A nanobody on a DUF982 domain, one variant at a time

A tyrosine on a helix sits at the heart of this site. Its flat ring offers a greasy face to a binder, while its hydroxyl can still take part in a hydrogen bond. The protein that carries it is the target, a DUF982 domain-containing protein from an unclassified Mesorhizobium. The binder is a nanobody, a single antibody domain that reaches its target mainly through three loops, CDR1 to CDR3. The complexes shown here, and the effects on binding read from them, are computer predictions, not laboratory measurements.

Target sequence: MDHAHAISLVTMARHAWLNGFPITADVYMRQALRCANRLRDGRYKRQIFVIRNKMRPRVAAALSPSPVGV
Starting nanobody: QVQLVESGGGLVQPGGSLRLSCVDSRSIFGSYFRNWYRQAPGKERELVAALLPSGSTVYADSVKGRFTISRDNAKNTVYLQMRDLKPEDTAVYYCNLLEAYSGRPTPWGQGTQVTVSS

A model of the two together, with the target as the first chain:
């Protein structure tokens, strides 16, 4: 396993994100982060972490939809 | 509970072909990201190919041009057509679906073994 696998997962996350599936995009990003941790590539791990932070508001909104009635 | 069942693996010579299958009746009425992963001995599971709800595909660089993911709607089956197989393709192959909106995965099945050996 190497950076190519993590890049494939980030690519899937981008596709999911752009197609309106933010929760699924984050599922792929979590896999990419686990891969980056195992590679011990601190710069790539940080890049993934920054991307996930930017995603958090929309992912959180999707996980916690309007209470009651929606 | 419906579980995915992988099949179609086997022993082949380098340059050979195999078609893996994965059956899932749940995908009839939903939008799913459909993935094939593989795990070689001593390695971690890695993404090989994916089919998006839109019909777009993504492939790992190591299999581009040799592997094709597809779906048969009538049979609720996801395929991985593997051509020009190499020893480094030797692994247990797993399919996995993620429901498009929730990201909820199917449980991992037992997988199907692919062995490429001369």
């Amino acid at each position: 396993m190497d950076h190519a696998h993590a890049i494939s997962l980030v690519t899937m996350a981008r596709h999911a994100w752009l197609n309106g599936f933010p929760i699924t995009a984050d599922v792929y990003m979590r896999q990419a982060l686990r891969c980056a941790n195992r590679l011990r590539d601190g710069r790539y791990k940080r890049q993934i972490f920054v991307i996930r932070n930017k995603m958090r508001p929309r992912v959180a909104a999707a996980l916690s939809p309007s209470p009651v009635g929606v | 509970q419906v579980q995915l069942v992988e099949s179609g693996g086997g022993l082949v010579q380098p340059g050979g072909s195999l078609r893996l299958s994965c059956v899932d009746s749940r995908s009839i009425f939903g939008s799913y990201f459909r993935n094939w992963y593989r795990q070689a001995p001593g390695k971690e599971r890695e993404l090989v190919a994916a089919l998006l709800p839109s019909g777009s595909t993504v492939y790992a660089d190591s299999v581009k041009g040799r592997f094709t993911i597809s779906r048969d709607n009538a049979k609720n089956t996801v395929y991985l057509q593997m051509r020009d197989l190499k020893p480094e393709d030797t692994a247990v192959y797993y399919c996995n679906l993620l429901e498009a909106y929730s990201g909820r995965p199917t449980p991992w099945g037992q997988g199907t073994q692919v062995t490429v050996s001369s």

Residue numbers simply count along each chain, so they do not follow a standard antibody scheme. The tyrosine is the target's Tyr28. In the starting model, binder residues Phe33 and Asn35 from CDR1 and Leu98 from CDR3 all pack against it, and Asn35 also hydrogen-bonds to it. Around it, the target's Met12, Ala16, Phe21 and Thr24 form a mostly greasy surface. At the edge, the binder's framework joins in: Glu44 forms a salt bridge with the target's Arg38, Tyr37 hydrogen-bonds to Gln31, and the backbone of Leu47 hydrogen-bonds to His5. Each variant below is compared with the best design so far, called the reference.

The first variant is p.Leu52Ile/Tyr101Arg. Once both mutations are in the sequence, affinity is predicted to be higher. Residue 52, in CDR2, packs on the target's Met12 and His15 before and after. In CDR3, Tyr101 packs on Phe21, whereas Arg101 only grazes Phe21, Ile23 and Thr24. The contacts do not explain the gain, and the pair cannot be split here. Both mutations are carried forward.

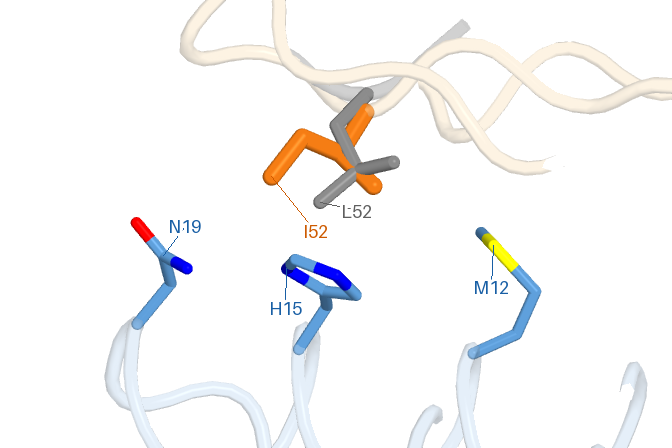
Close-up of p.Leu52Ile, with the old side chain in gray, the new one in orange and the target's Met12, His15 and Asn19 in blue. Throughout, dashed lines are the polar contacts of just the one model drawn; the text goes by what most predictions agree on, which may be fewer bonds.

Next comes p.Asn35Trp/Val58Leu. What this variant does to binding, relative to the reference, is reduce it by a large margin, according to the model. Asn35 hydrogen-bonds to and packs on the target's Tyr28, and Val58 in CDR2 packs on Thr11 and Met12. With the replacements, the prediction no longer settles on a trustworthy placement. Tryptophan is far bulkier than asparagine and may not fit so close to Tyr28, though Leu58 could share the blame. The reference stays as it was.

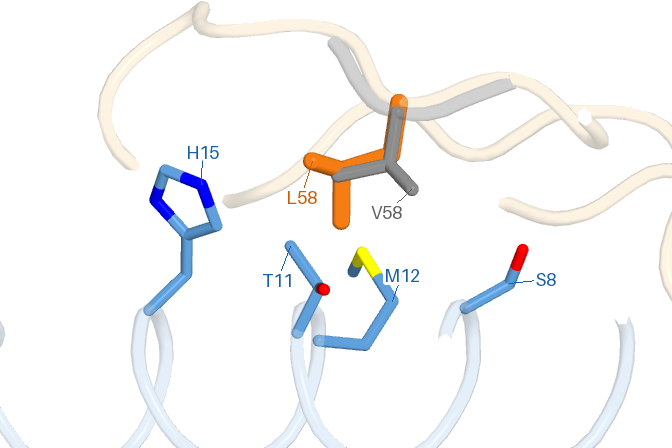
Close-up of p.Val58Leu, with the variant laid onto the earlier design's pose and the target's Ser8, Thr11, Met12 and His15 shown.

Now p.Ile52Phe/Arg101Phe. With both mutations in place, the binder is predicted to underperform the reference badly. Ile52 sits on the target's Met12 and His15, and Arg101 hovers near Phe21, Ile23 and Thr24. Neither phenylalanine has a position the model can be trusted on. A larger ring at 52 may crowd the surface, and the loss of charge at 101 may also matter; this pair cannot say which. The reference is kept.

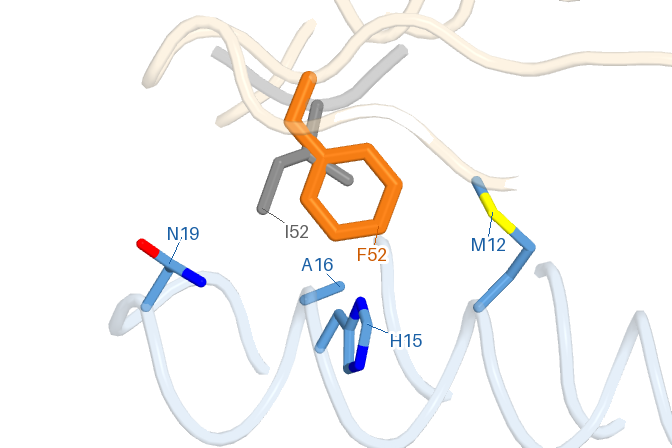
Close-up of p.Ile52Phe, with the target's Met12, His15, Ala16 and Asn19 shown.

The variant p.Ile52Leu/Tyr59Phe puts leucine back at 52 and trims a hydroxyl from residue 59 in CDR2. The interaction between the target and this variant is predicted to be essentially unaffected. Leu52 packs on the target's Met12 and His15 just as Ile52 does, and Phe59 brushes Ser8 much as Tyr59 did. Both swaps keep a similar size and greasy character, which fits the flat result. The reference, with Ile52 and Tyr59, does not change.

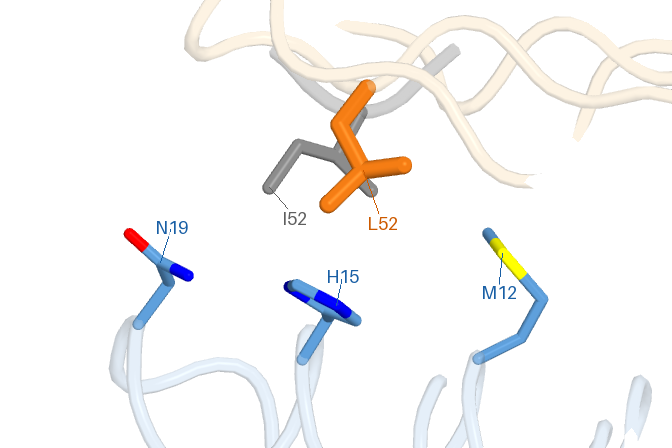
Close-up of p.Ile52Leu, with the target's Met12, His15 and Asn19 shown.

In CDR3, p.Leu98Tyr/Glu99Tyr changes two neighbors. Once both are in the sequence, affinity is predicted to be about the same. Tyr98 keeps Leu98's packing on the target's Thr24, Val27 and Tyr28 and adds a hydrogen bond to Gln31. At 99, the backbone hydrogen bond to Thr24 disappears, leaving a light touch. Elsewhere, the backbone of Tyr59 picks up a hydrogen bond to Ser8. Gains and losses may roughly cancel. The reference keeps Leu98 and Glu99.

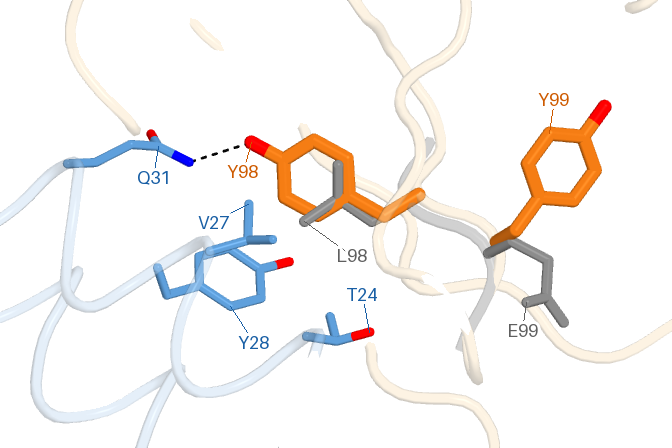
Close-up of p.Leu98Tyr and p.Glu99Tyr, with the target's Thr24, Val27, Tyr28 and Gln31 shown.

The variant p.Val58Leu/Leu98Trp enlarges two greasy side chains. What it does to binding, relative to the reference, is reduce it severely, by the model's reckoning. Val58 packs on the target's Thr11 and Met12, and Leu98 on Thr24, Val27 and Tyr28; after the change, neither contact set can be read reliably. Both new side chains are larger, so crowding is a plausible cause, but the two are not separated. The reference carries on unaltered.

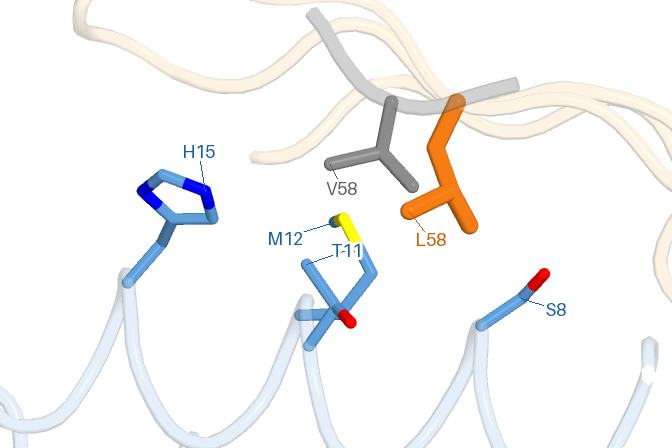
Close-up of p.Val58Leu, with the target's Ser8, Thr11, Met12 and His15 shown.

With p.Ile52Phe/Thr106Gly in place, the binder is expected to fall far short of the reference. Ile52 is the residue resting on the target's Met12 and His15, while Thr106, late in CDR3, has no lasting contact with the target. The model gives no dependable placement for the variant. Phe52 has now appeared in two heavy predicted losses with different partners, which makes its bulk a reasonable suspect, although glycine could also loosen the loop. Neither mutation is kept.

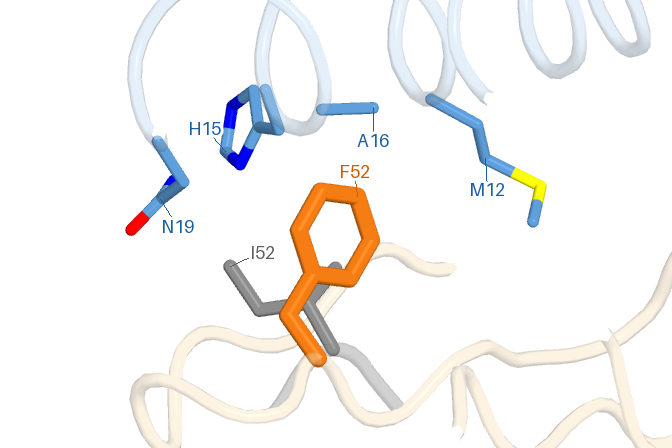
Close-up of p.Ile52Phe beside the target's Met12, His15, Ala16 and Asn19.

The variant p.Asn35Phe/Ser56Asn returns to residue 35 and adds a change in CDR2. Its interaction with the target is predicted to suffer, plainly though not drastically. Asn35 bonds to and packs on the target's Tyr28; Phe35 instead packs on Met12 and His15, and the whole binder takes a different pose. Ser56 grazes His15, and Asn56 has no steady contact. Phenylalanine cannot make the side-chain hydrogen bonds that asparagine can, which may be part of the cost. The reference stands.

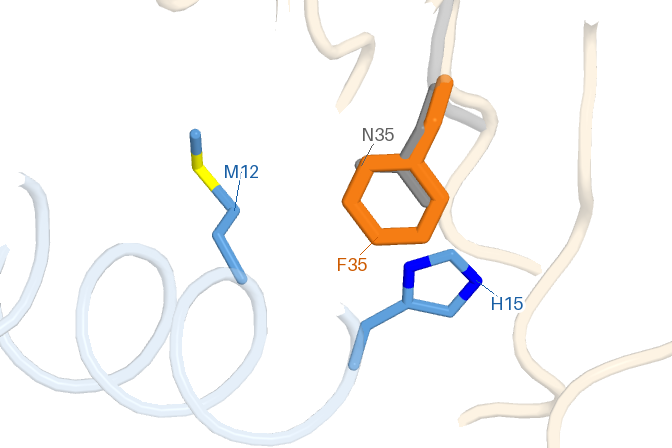
Close-up of p.Asn35Phe, with the old binder laid onto the new pose and the target's Met12 and His15 shown.

Next is p.Ala50Met/Ser102Tyr, one mutation in CDR2 and one in CDR3. Once both are in the sequence, affinity is predicted to be higher. Ala50 packs on the target's Met12; Met50 reaches Met12 and Tyr28. Ser102 only skims Ile23 and Thr24, while Tyr102 packs on Ile23 and Leu63. Neighbors shift too: Leu47 trades Ser8 for Met12 and Tyr28, Ile52 trades Met12 for Asn19, and Phe33 gives up Met12. Larger side chains probably cover more greasy surface here, but the pair shares the credit. Both mutations join the reference.

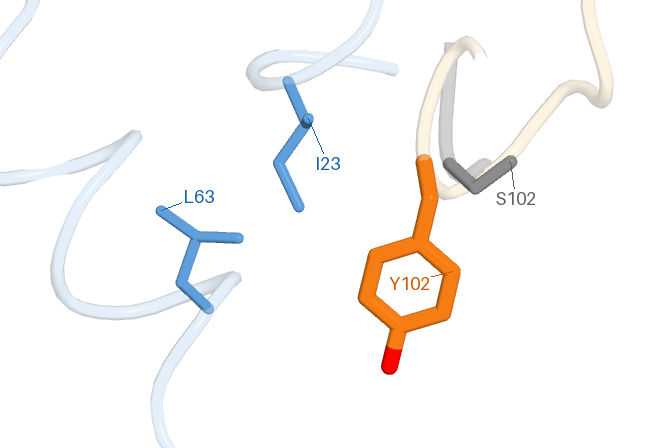
Close-up of p.Ser102Tyr, with the target's Ile23 and Leu63 shown.

What the p.Asn35Asp/Leu98Ala variant does to binding, relative to the new reference, is reduce it greatly, the prediction says. Asn35 and Leu98 both pack on the target's Tyr28, and Leu98 also packs on Thr24. In the variant, Asp35 forms salt bridges with Arg30 and Arg52, Ala98 packs on Arg30, and the binder sits differently. The new negative charge may draw the loops toward those arginines and away from the original site. The reference is retained.

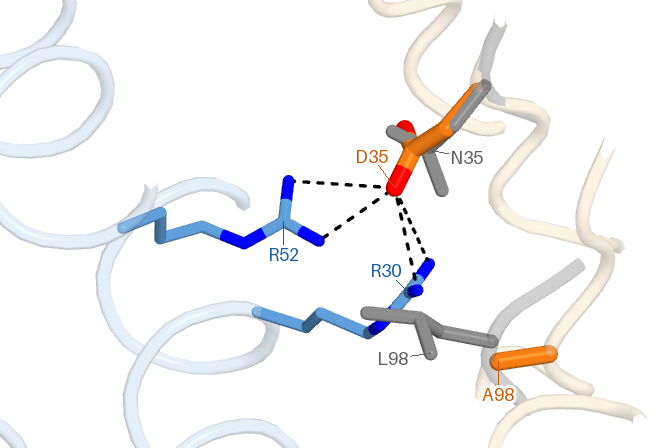
Close-up of p.Leu98Ala and p.Asn35Asp, with the old binder laid onto the new pose and the target's Arg30 and Arg52 shown.

With p.Leu98Phe/Arg101Tyr in place, the binder is predicted to underperform the reference by a wide margin. Leu98 packs on the target's Thr24 and Tyr28, and Arg101 lightly touches Phe21, Ile23, Thr24 and Ala62. The variant's contacts cannot be trusted, as the model finds no convincing placement. An aromatic ring may be too large for the space Leu98 fills, and a positive charge is lost at 101; the two effects remain tangled. The reference is unchanged.

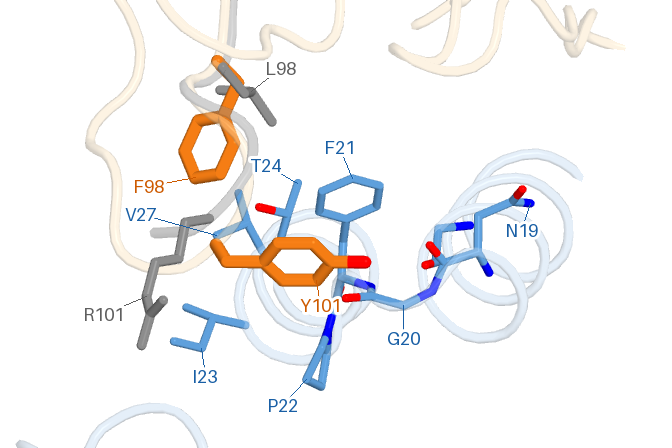
Close-up of p.Leu98Phe and p.Arg101Tyr, with the variant laid onto the earlier design's pose and target residues including Phe21, Ile23, Thr24 and Val27 shown.

The variant p.Val58Arg/Leu98Asn swaps two greasy residues for polar ones. Its interaction with the target is predicted to suffer heavily. Val58 packs on the target's Met12 and His15; Arg58 keeps to His15, with a hydrogen bond as well, but loses Met12. Leu98's packing on Thr24 and Tyr28 becomes a faint contact with Thr24, Val27 and Tyr28. Polar side chains probably pay a price on this greasy surface that one new hydrogen bond does not repay. Neither change is adopted.

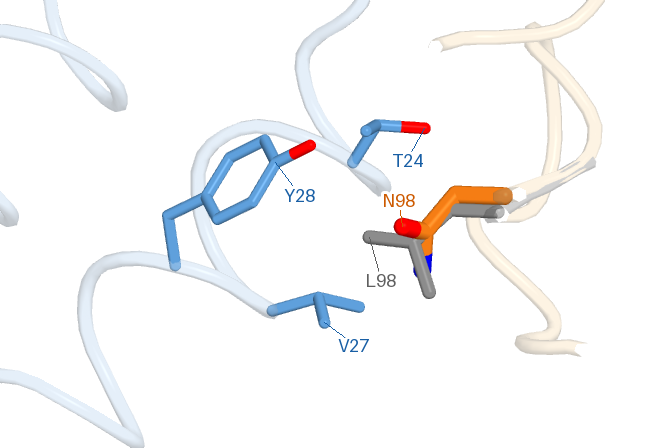
Close-up of p.Leu98Asn, with the target's Thr24, Val27 and Tyr28 shown.

Asparagine at 98 appears again in p.Leu98Asn/Gly103Thr. Once both mutations are in the sequence, affinity is predicted to be far lower. Leu98 packs on the target's Thr24 and Tyr28, and the backbone of Gly103 hydrogen-bonds to Thr24. The variant has no placement solid enough to show what replaces them. Asn98 is a likely contributor, being polar and now part of two large predicted losses, but threonine's extra bulk at 103 may also hurt. The reference remains.

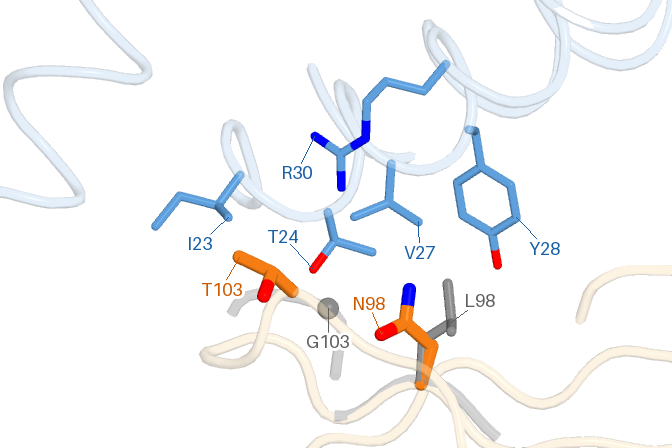
Close-up of p.Gly103Thr and p.Leu98Asn, with the variant laid onto the earlier design's pose and the target's Ile23, Thr24, Val27, Tyr28 and Arg30 shown.

The variant p.Phe33Tyr/Tyr59His touches CDR1 and CDR2. What it does to binding, relative to the reference, is reduce it sharply, as modelled. Tyr33 still packs on the target's Ala16, Thr24 and Tyr28 but loses Phe21. His59 loses the slight touch on Met12 that Tyr59 had. Other contacts slip as well: Leu47 with Tyr28, Ile52 with Asn19 and Pro53 with Phe21. The hydroxyl added at 33 may sit poorly among greasy neighbors, though His59 is not cleared. The reference holds.

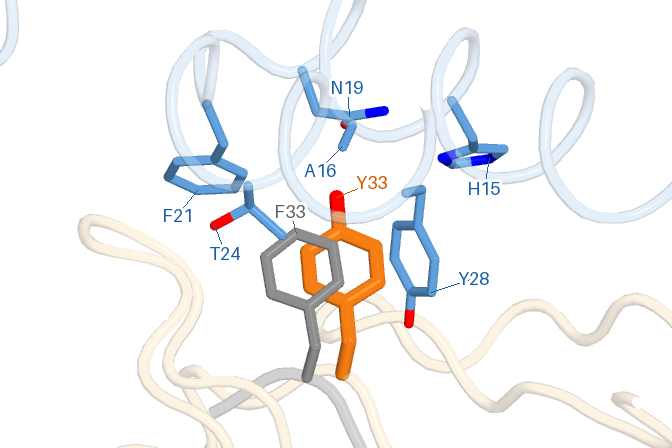
Close-up of p.Phe33Tyr, with the target's His15, Ala16, Asn19, Phe21, Thr24 and Tyr28 shown.

With p.Ile52Leu/Arg101Lys in place, the binder is predicted to outperform the reference. Ile52 packs on the target's Asn19, and Leu52 packs on both His15 and Asn19. Lys101 keeps the positive charge and still brushes Phe21, Ile23 and Thr24, though no longer Ala62. Leucine's different shape may suit the surface better now that Met50 is nearby, but the gain belongs to the pair. Both mutations are carried forward.

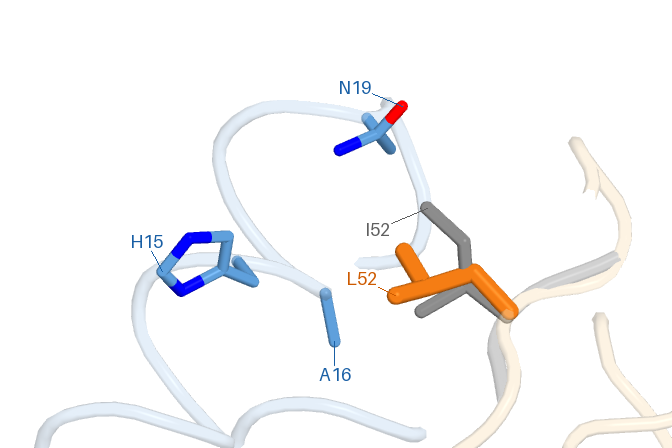
Close-up of p.Ile52Leu, with the target's His15, Ala16 and Asn19 shown.

The variant p.Phe29Ser/Gly30Ser works at the start of CDR1. Its interaction with the target is predicted to be much the same as the reference's. Neither Phe29 nor Gly30 has a steady contact with the target, and neither serine gains one. Changes this far from the surface have little to act on directly, which fits the result. The reference keeps Phe29 and Gly30.

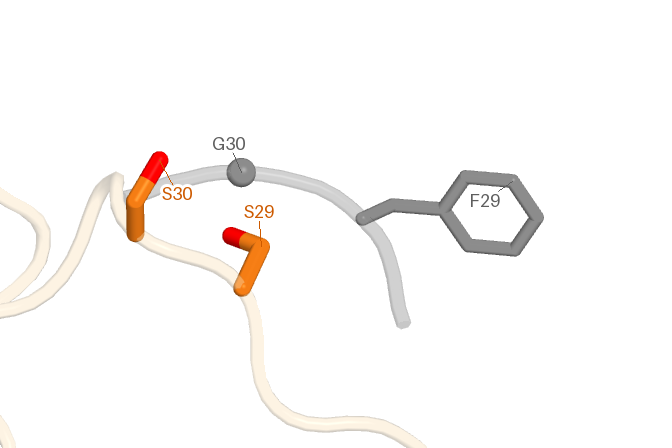
Close-up of p.Phe29Ser and p.Gly30Ser, with the old binder laid onto the new pose and no target residue close enough to be drawn.

Last comes p.Gly30Ser/Ser31Asn, in the same stretch. Once both are in the sequence, affinity is predicted to be about unchanged. Residues 30 and 31 have no lasting contact with the target before or after. With nothing nearby to bond to, the added polar groups probably have little influence. The mutations are not carried forward.

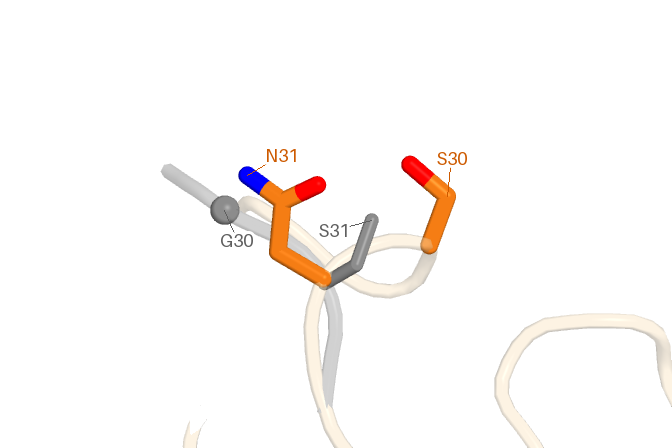
Close-up of p.Gly30Ser and p.Ser31Asn, with the old binder laid onto the new pose and no target residue close enough to be drawn.

The best design is therefore the one with Leu52 and Lys101. It differs from the start by p.Ala50Met/Tyr101Lys/Ser102Tyr, since residue 52 went from leucine to isoleucine and back. It is predicted to bind far better than the starting nanobody, and the model is moderately confident of its interface.

Final nanobody: QVQLVESGGGLVQPGGSLRLSCVDSRSIFGSYFRNWYRQAPGKERELVAMLLPSGSTVYADSVKGRFTISRDNAKNTVYLQMRDLKPEDTAVYYCNLLEAKYGRPTPWGQGTQVTVSS

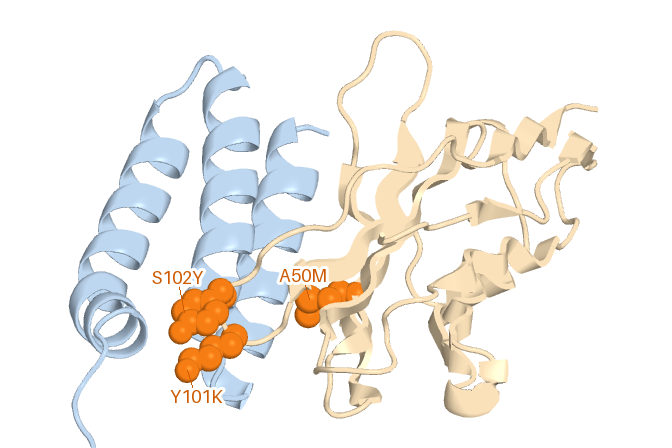
The whole final complex, with the target in pale blue, the binder in pale orange and the side chains that differ from the start as orange spheres.

What does this target want from a binder? The predictions favor a snug, mostly greasy center around the target's Tyr28 and Met12. Phe33 and Leu98 belong there. Tyrosine at 98 is tolerated in one pair, while alanine, asparagine, phenylalanine and tryptophan all occur in variants with large predicted losses. Position 35 favors asparagine, which both bonds to and packs on Tyr28; tryptophan, phenylalanine and aspartate there all accompany losses.

In CDR2, the predictions favor methionine at 50, a medium-sized greasy residue such as leucine or isoleucine at 52, and valine at 58. Phenylalanine at 52 and leucine or arginine at 58 are best avoided. In CDR3, they favor a positive charge at 101, although its contacts are too light to say why, and tyrosine at 102, where it can cover the target's Ile23. Gly103 is worth keeping for its backbone bond to Thr24. These lessons come from paired mutations, so each single residue's share is uncertain.

The framework contacts were never varied, but the final model still relies on them: Glu44 with Arg38, Tyr37 with Gln31, and Leu47 with His5, Leu9, Met12 and Tyr28. Keeping them is the cautious choice. Residues 29 to 31 touch nothing steadily, so the predictions offer little reason to look for gains there.